# Tuning a minibinder against an ABM domain-containing protein

The target is a bacterial ABM domain-containing protein.

Target sequence: MTVSVLLEGTLKDGERDGFTALLTEKFKLTKTFDGFQTIDLTYNVEDPNNWVITELWDSKEDYEKYLKFRQEDGTLDDVASVCASGPSVRIFDIVDTSS

Starting minibinder: DNEALLKVLKEAKRAYRYVGAARKLVQEVKNKKKLRKYYAVFIEEFNALLEKREKSKYPEIFAEVVALFEELKEEMERKLSQ

Here is the predicted structure of the unmutated complex.
Amino acid sequence: MTVSVLLEGTLKDGERDGFTALLTEKFKLTKTFDGFQTIDLTYNVEDPNNWVITELWDSKEDYEKYLKFRQEDGTLDDVASVCASGPSVRIFDIVDTSS
Amino acid sequence: DNEALLKVLKEAKRAYRYVGAARKLVQEVKNKKKLRKYYAVFIEEFNALLEKREKSKYPEIFAEVVALFEELKEEMERKLSQ
Repeated sequence: MTVSVLLEGTLKDGERDGFTALLTEKFKLTKTFDGFQTIDLTYNVEDPNNWVITELWDSKEDYEKYLKFRQEDGTLDDVASVCASGPSVRIFDIVDTSS
Repeated sequence: DNEALLKVLKEAKRAYRYVGAARKLVQEVKNKKKLRKYYAVFIEEFNALLEKREKSKYPEIFAEVVALFEELKEEMERKLSQ
């Protein structure tokens, strides 16, 4: 079942350009993983250091395999090192609200 | 100089983690189309590592991890040619 994934955190001051550049490069491989659908990096319009990455994956299992790769390759540690708070990960079932 | 050495050690450690993680992906991949995509991204990473070695005051620190990248490169090329 397709899942929505939210990663969120707040960057230390001055880290935004480097964070954007890092994820731009990392997302190249992300898009090749089984079950990948979409990924977007967003910044809070009222707090420019506050970020959310929104993702869609074919299943929780597909996403968790990808997350393990990013833990093993050091990307999660790099992200954590530039955050004042977070990152945190939440995974959601999608409910059909169309009629 | 201590700062330069620590930076190089950190860069080598990150490359080590990447190639180890990438090897698992290559071992598990089942189709050539996906393997070609992995290969393209891997080559970008390898070129970046080689550039870091070329510019480094301590290029010898990269020797082992560069060899691991070369081995994985050859493995992917063999699978793509089959």

All structures and binding effects here are computational predictions, not experimental measurements.

## 1. L25Q

L25, in the binder's first helix, rests against the target's F33 and F69. With glutamine there, predicted affinity is much lower, and the starting design stays. Q25 still reaches both rings, but a polar amide is probably a poor replacement for leucine between two hydrophobic partners.

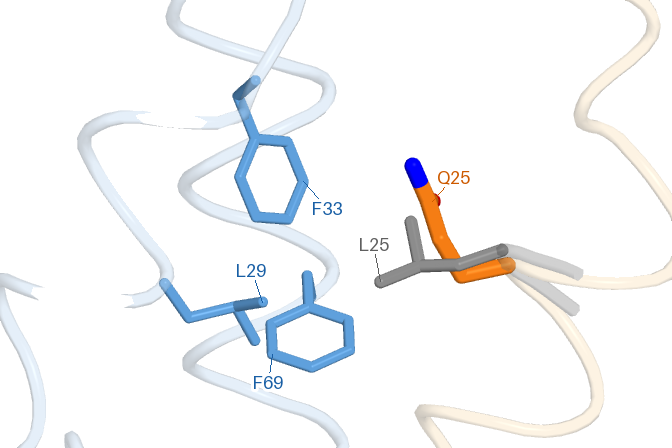
The binder's L25Q beside target L29, F33 and F69, with the old side chain gray, the new one orange and target residues blue. Throughout, dashed lines are the polar contacts of just the one model drawn; some don't hold up in repeat predictions, and the text doesn't count them.

## 2. Y18N, A21M and Y38F

In helix 1, Y18 grazes target F69 and D73, while A21 nestles against target F69, E72 and D73. Y38, in helix 2, lies against target L29 and T32. This mutant has far lower predicted affinity and is dropped. It cannot be placed reliably on the target, so its contacts are unknown. Methionine may crowd the space alanine filled, but any of the substitutions could be responsible.

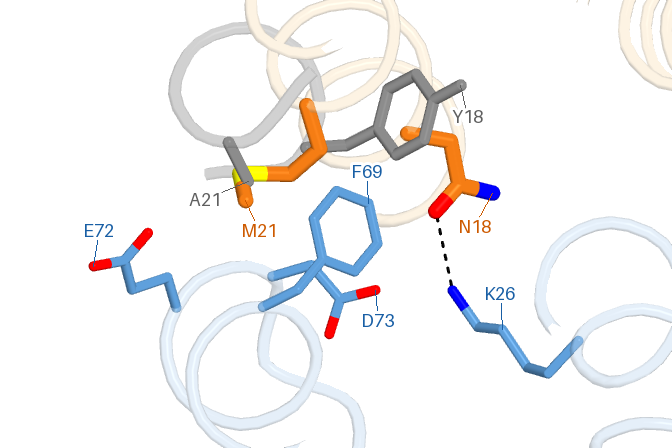
A21M and Y18N with target K26, F69, E72 and D73.

## 3. A67K

A67 sits in helix 3 and has no consistent contact with the target. Lysine leaves predicted affinity essentially unchanged and is not kept. It finds no partner either, suggesting that its charge is too distant to matter.

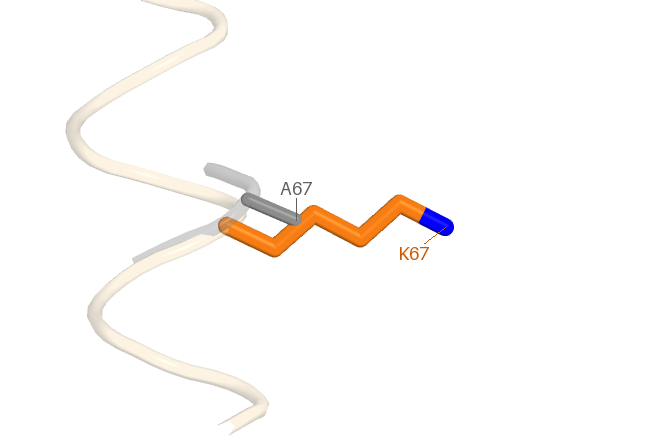
A67K, with no target residue near enough to draw.

## 4. L25F and E28K

This mutant enlarges L25, the partner of target F33 and F69, and reverses the charge of the binder's nearby E28, which has no regular target contact. Predicted affinity is far lower, so the starting design remains. No dependable binding arrangement emerges. A rigid ring may not fit where leucine does, although the charge reversal could also contribute.

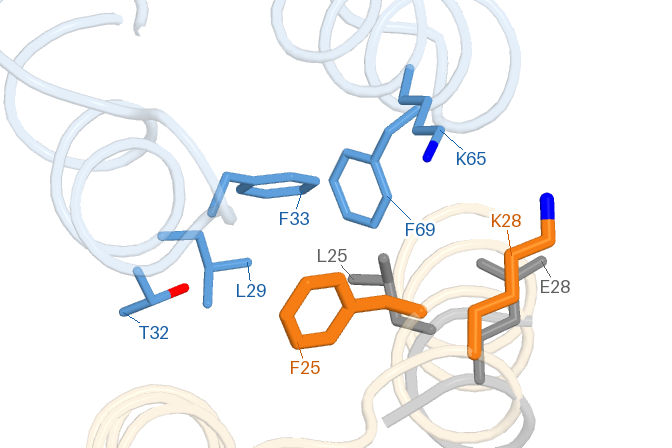
L25F and E28K with target L29, T32, F33, K65 and F69.

## 5. Y18A, K24L and E44H

Y18 brushes target F69 and D73, and K24 forms a salt bridge with target E72. In helix 2, E44 pairs with target K28 while lying near the like-charged target E25. The substitutions give much lower predicted affinity and are discarded. The binder's placement becomes uncertain. Neither leucine nor histidine can reproduce the original charge pairs, a plausible cost that cannot be separated from losing the tyrosine ring.

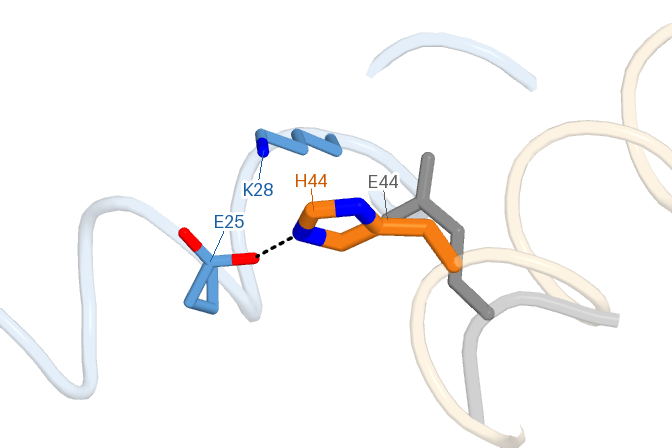
E44H with target E25 and K28.

## 6. Y38R

The binder's Y38 lies across target L29 and T32. With arginine, predicted affinity is higher, and this mutant becomes the best design so far.

R38 keeps both contacts and adds hydrogen bonds to the side chain and backbone of target T32, although the binder's K37 eases away from that residue. Arginine probably suits this site, where a target helix ends, because its carbon chain can cover leucine while its tip donates hydrogen bonds.

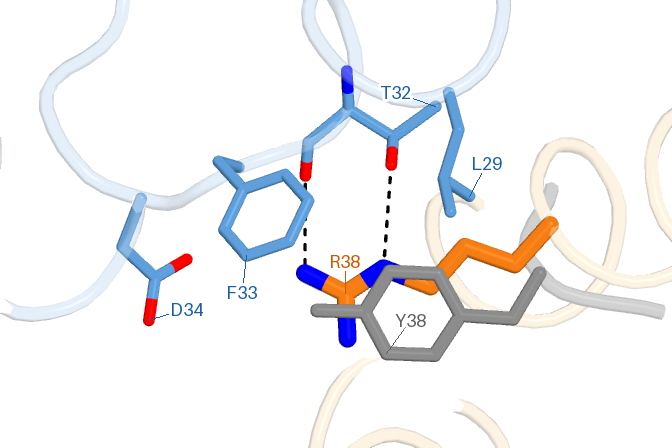
Y38R with target L29, T32, F33 and D34.

## 7. V41M

V41, about a turn along helix 2 from R38, fits against target K28 and L29. Methionine makes predicted affinity much lower, so valine stays. M41 touches the same residues, but R38 loses its contact with target L29 and both hydrogen bonds to target T32. The longer side chain seems to disturb its neighbor's fit.

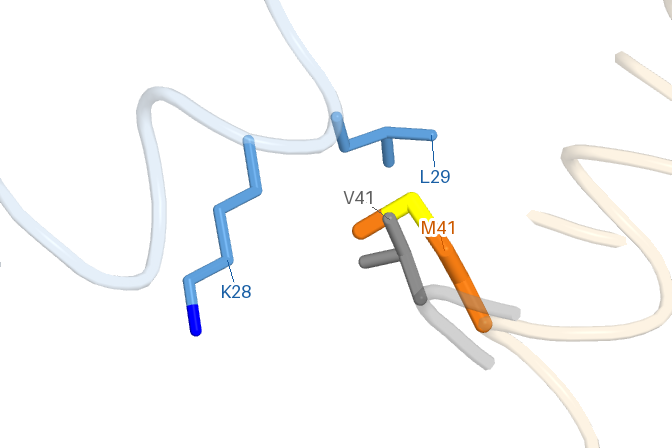
V41M with target K28 and L29.

## 8. G20N, K37A and E70K

K37 now only skims target T32. Neither G20 in helix 1 nor E70 in helix 3 has a lasting target contact. Predicted affinity is higher for this mutant, and all three substitutions are carried forward.

The contacts do not explain the gain: A37 still skims target T32, and N20 and K70 have no steady partners. Replacing a flexible glycine might firm up helix 1, but no single substitution can be credited.

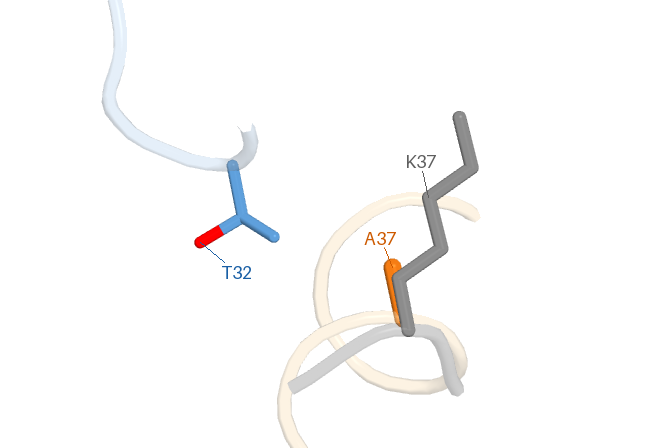
K37A with target T32.

## 9. R14H, K34M and R38L

In helix 1, R14 touches target G74 and forms a salt bridge with target D78. In helix 2, K34 pairs with target D34, and R38 covers target L29 while hydrogen bonding to target T32. Against the best design so far, the mutant has far lower predicted affinity and is set aside.

H14 scarcely reaches target D78, M34 leans on target T32 and F33, and L38 retains only target L29. A37 moves closer to target T32, but R17 loses contact with target D73, and V41 with target K28 and L29. The new nonpolar contacts apparently cannot make up for the lost salt bridges and hydrogen bonds.

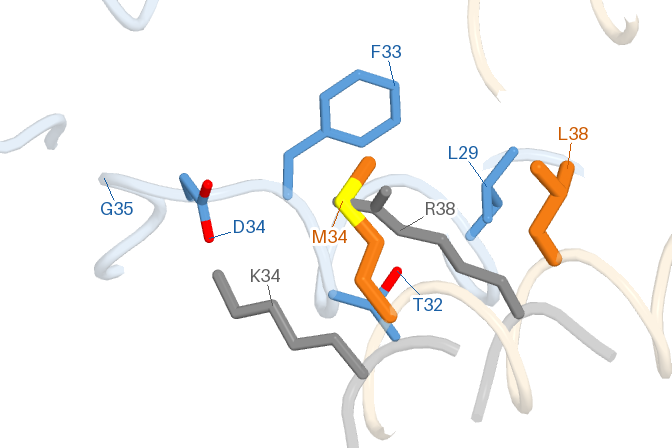
K34M and R38L with target L29, T32, F33, D34 and G35.

## 10. V41Q

Glutamine replaces the valine that meets target K28 and L29. Predicted affinity is much lower, and V41 is retained. Q41 reaches both residues, so the contacts alone do not account for the loss. Together with V41M, this suggests that the site prefers a compact, branched hydrophobic side chain to a long, flexible one.

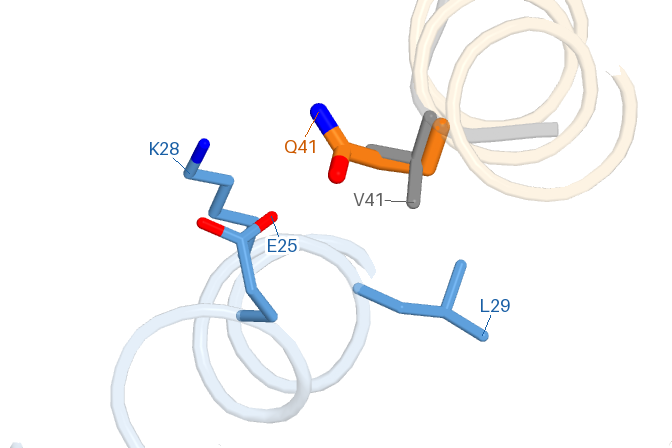
V41Q with target E25, K28 and L29.

## 11. A22M and K33D

A22, in helix 1, makes only glancing contact with target F69. The binder's K33, at the start of helix 2, has no steady target partner. The pair gives higher predicted affinity and joins the best design so far.

M22 reaches target L29, plausibly extending the hydrophobic patch around the binder's L25. D33 stays clear of the target, though an acidic residue can stabilize the beginning of a helix. Either substitution, or both, may contribute.

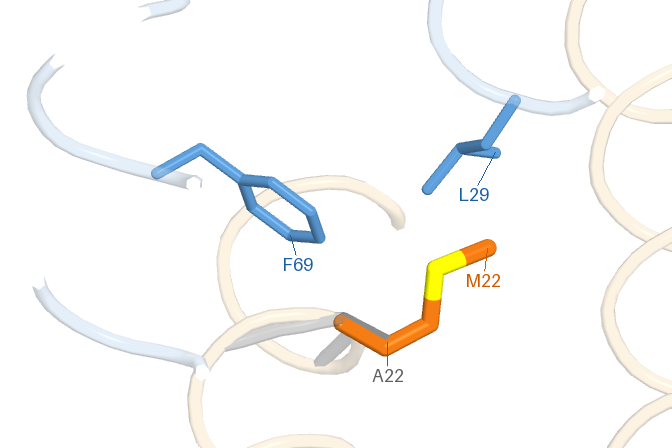
A22M with target L29 and F69.

## 12. I43V and F69Y

The binder's I43 in helix 2 and its own F69 in helix 3 make no sustained target contact. Predicted affinity is about the same, and neither substitution is adopted. Both new residues remain outside the interface. K34 gains a hydrogen bond to the backbone of target T32, with no evident benefit.

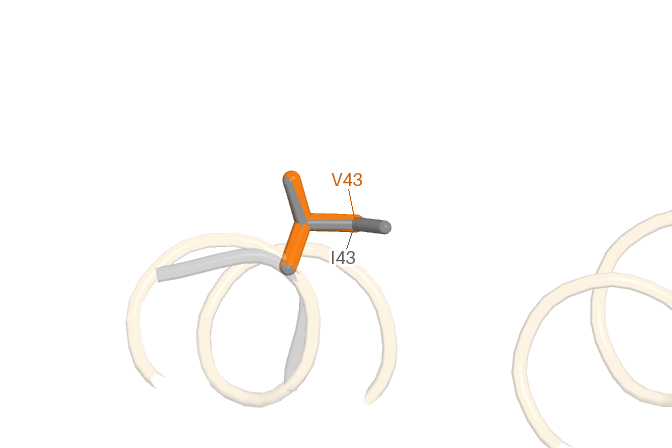
I43V, with no target residue close enough to show.

## 13. K34H

The binder's K34 forms a salt bridge with target D34 and a hydrogen bond to the backbone of target F33. Histidine gives lower predicted affinity, so lysine stays.

H34 touches and hydrogen bonds to target D34, but both original bonds are gone. R38 picks up a salt bridge with target D34, and A37 settles against target T32. Even so, a shorter, mostly neutral ring probably serves this acidic loop less well than lysine.

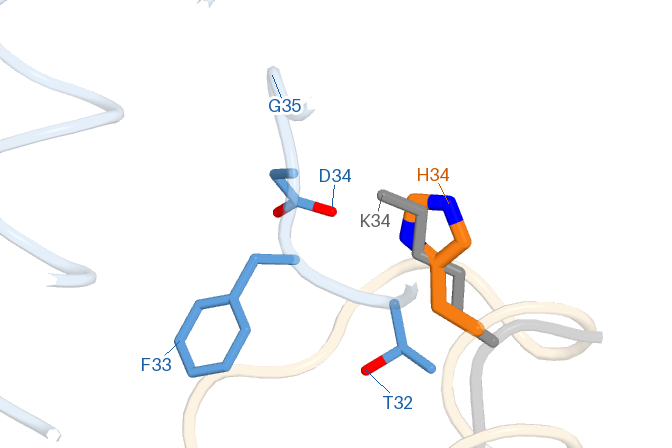
K34H with target T32, F33, D34 and G35.

## 14. R14E and A37D

R14 pairs with target D78, and A37 lightly touches target T32. Making both acidic results in lower predicted affinity, and the mutant is not kept.

E14 now faces the like charge of target D78, while D37 presses against target T32. R17 gains contact with target G74, and R38 a salt bridge with target D34. Repulsion at position 14 is a likely cost, though its effect is not isolated.

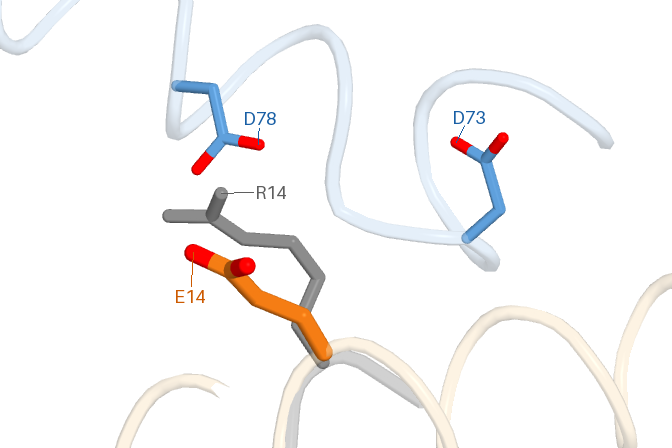
R14E with target D73 and D78.

## 15. A21K

A21 is tucked against target F69, E72 and D73. Predicted affinity is far lower with lysine, and alanine remains. K21 keeps those neighbors and forms a salt bridge with target E72, but K24 loses its own bridge to that residue. The mutant thus trades one charge pair for another while probably crowding a tight site.

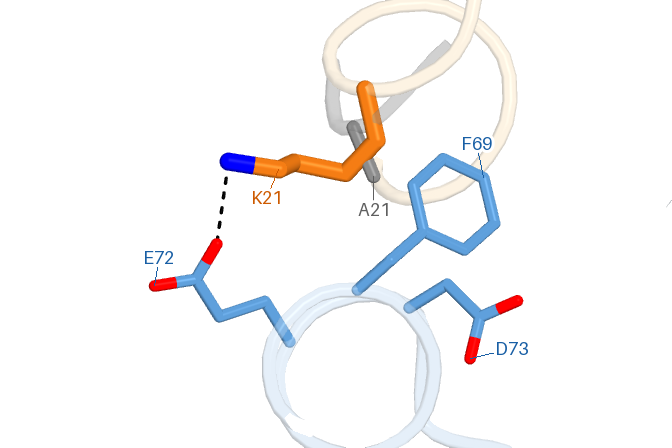
A21K with target F69, E72 and D73.

## 16. A48M and S81A

Neither A48 in helix 2 nor S81 at the end of helix 3 regularly meets the target. This mutant shows no clear change in predicted affinity and is left behind. The new side chains also lack target partners, and a hydrogen bond from K34 to the backbone of target T32 again brings no apparent gain.

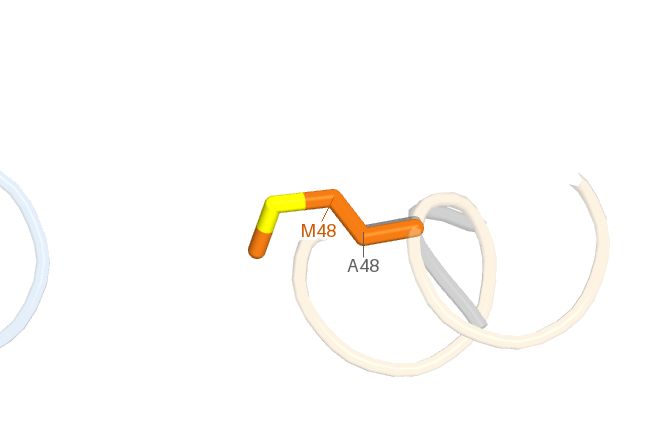
A48M, with no target residue within drawing range.

## 17. Y18F, R38K and V41I

Y18 grazes target D73. R38 touches target L29 and hydrogen bonds twice to target T32, while V41 sits against target K28 and L29. Predicted affinity holds about level, so the best design so far stands.

F18 meets target F69, K38 keeps target L29 and the backbone bond to target T32, and I41 retains valine's partners. A37 gains contact with target T32 as L25 loses target L29. Each substitution largely preserves the original chemistry, which may explain the tolerance, although gains and losses could be cancelling.

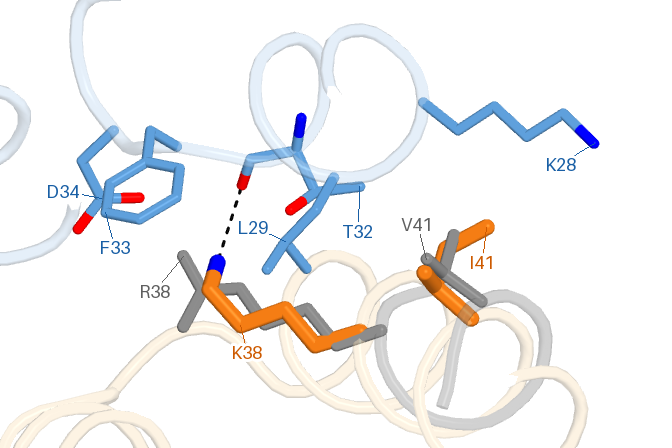
R38K and V41I with target K28, L29, T32, F33 and D34.

## 18. N2L, A48M and L50I

N2 in helix 1 and A48 and L50 in helix 2 all lack stable target contacts. The substitutions make little difference to predicted affinity and are not carried forward. They stay outside the interface, and K34 once more adds a hydrogen bond to the backbone of target T32.

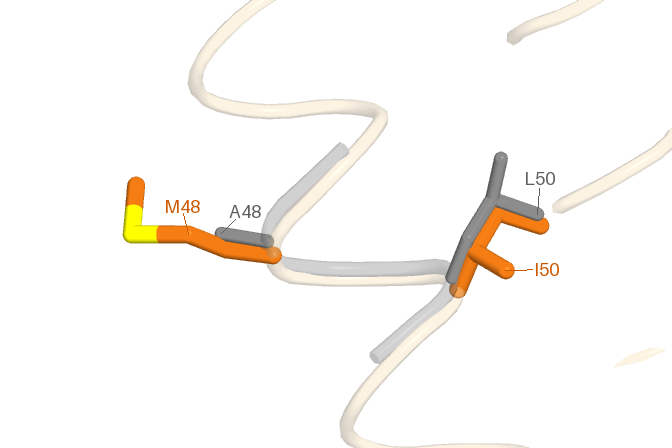
A48M and L50I, with no target residue near enough to draw.

## What the predictions favor

The best design overall is mutant 11, which carries G20N, A22M, K33D, K37A, Y38R and E70K. Its interface is confidently modelled, and its predicted affinity is much higher than that of the starting design.

Final sequence: DNEALLKVLKEAKRAYRYVNAMRKLVQEVKNKDKLRARYAVFIEEFNALLEKREKSKYPEIFAEVVALFKELKEEMERKLSQ

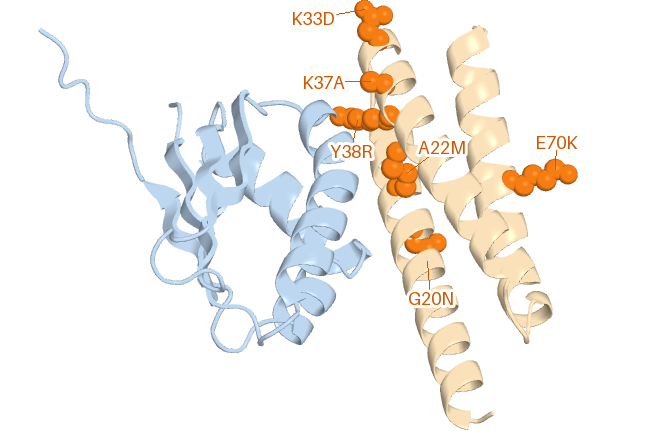
The final complex, with the target pale blue, the binder pale orange and side chains that differ from the start as orange spheres.

The predictions favor a closely fitted hydrophobic center. Binder position 25 suits leucine, which meets target L29, F33 and F69, and methionine at 22 adds contact with target L29. Position 21 appears to need a small residue. Position 41 prefers a branched hydrophobe: valine, or isoleucine as tolerated alongside other substitutions.

Around that center, the models favor long, positively charged side chains. The binder's R14, R17, K24 and K34 pair with target D78, D77, E72 and D34, respectively. R17, never substituted, also bonds to the backbone of target Q71 and E72. Position 38 suits arginine, or possibly lysine, to cover target L29 and hydrogen bond to target T32. The binder's E44 supplies the opposite charge for target K28.

The predictions argue against glutamine at 25, long side chains at 21, methionine or glutamine at 41, and removing or reversing the positive charges that face the target's acidic residues. An added contact is of doubtful value when it displaces one that a neighbor already makes.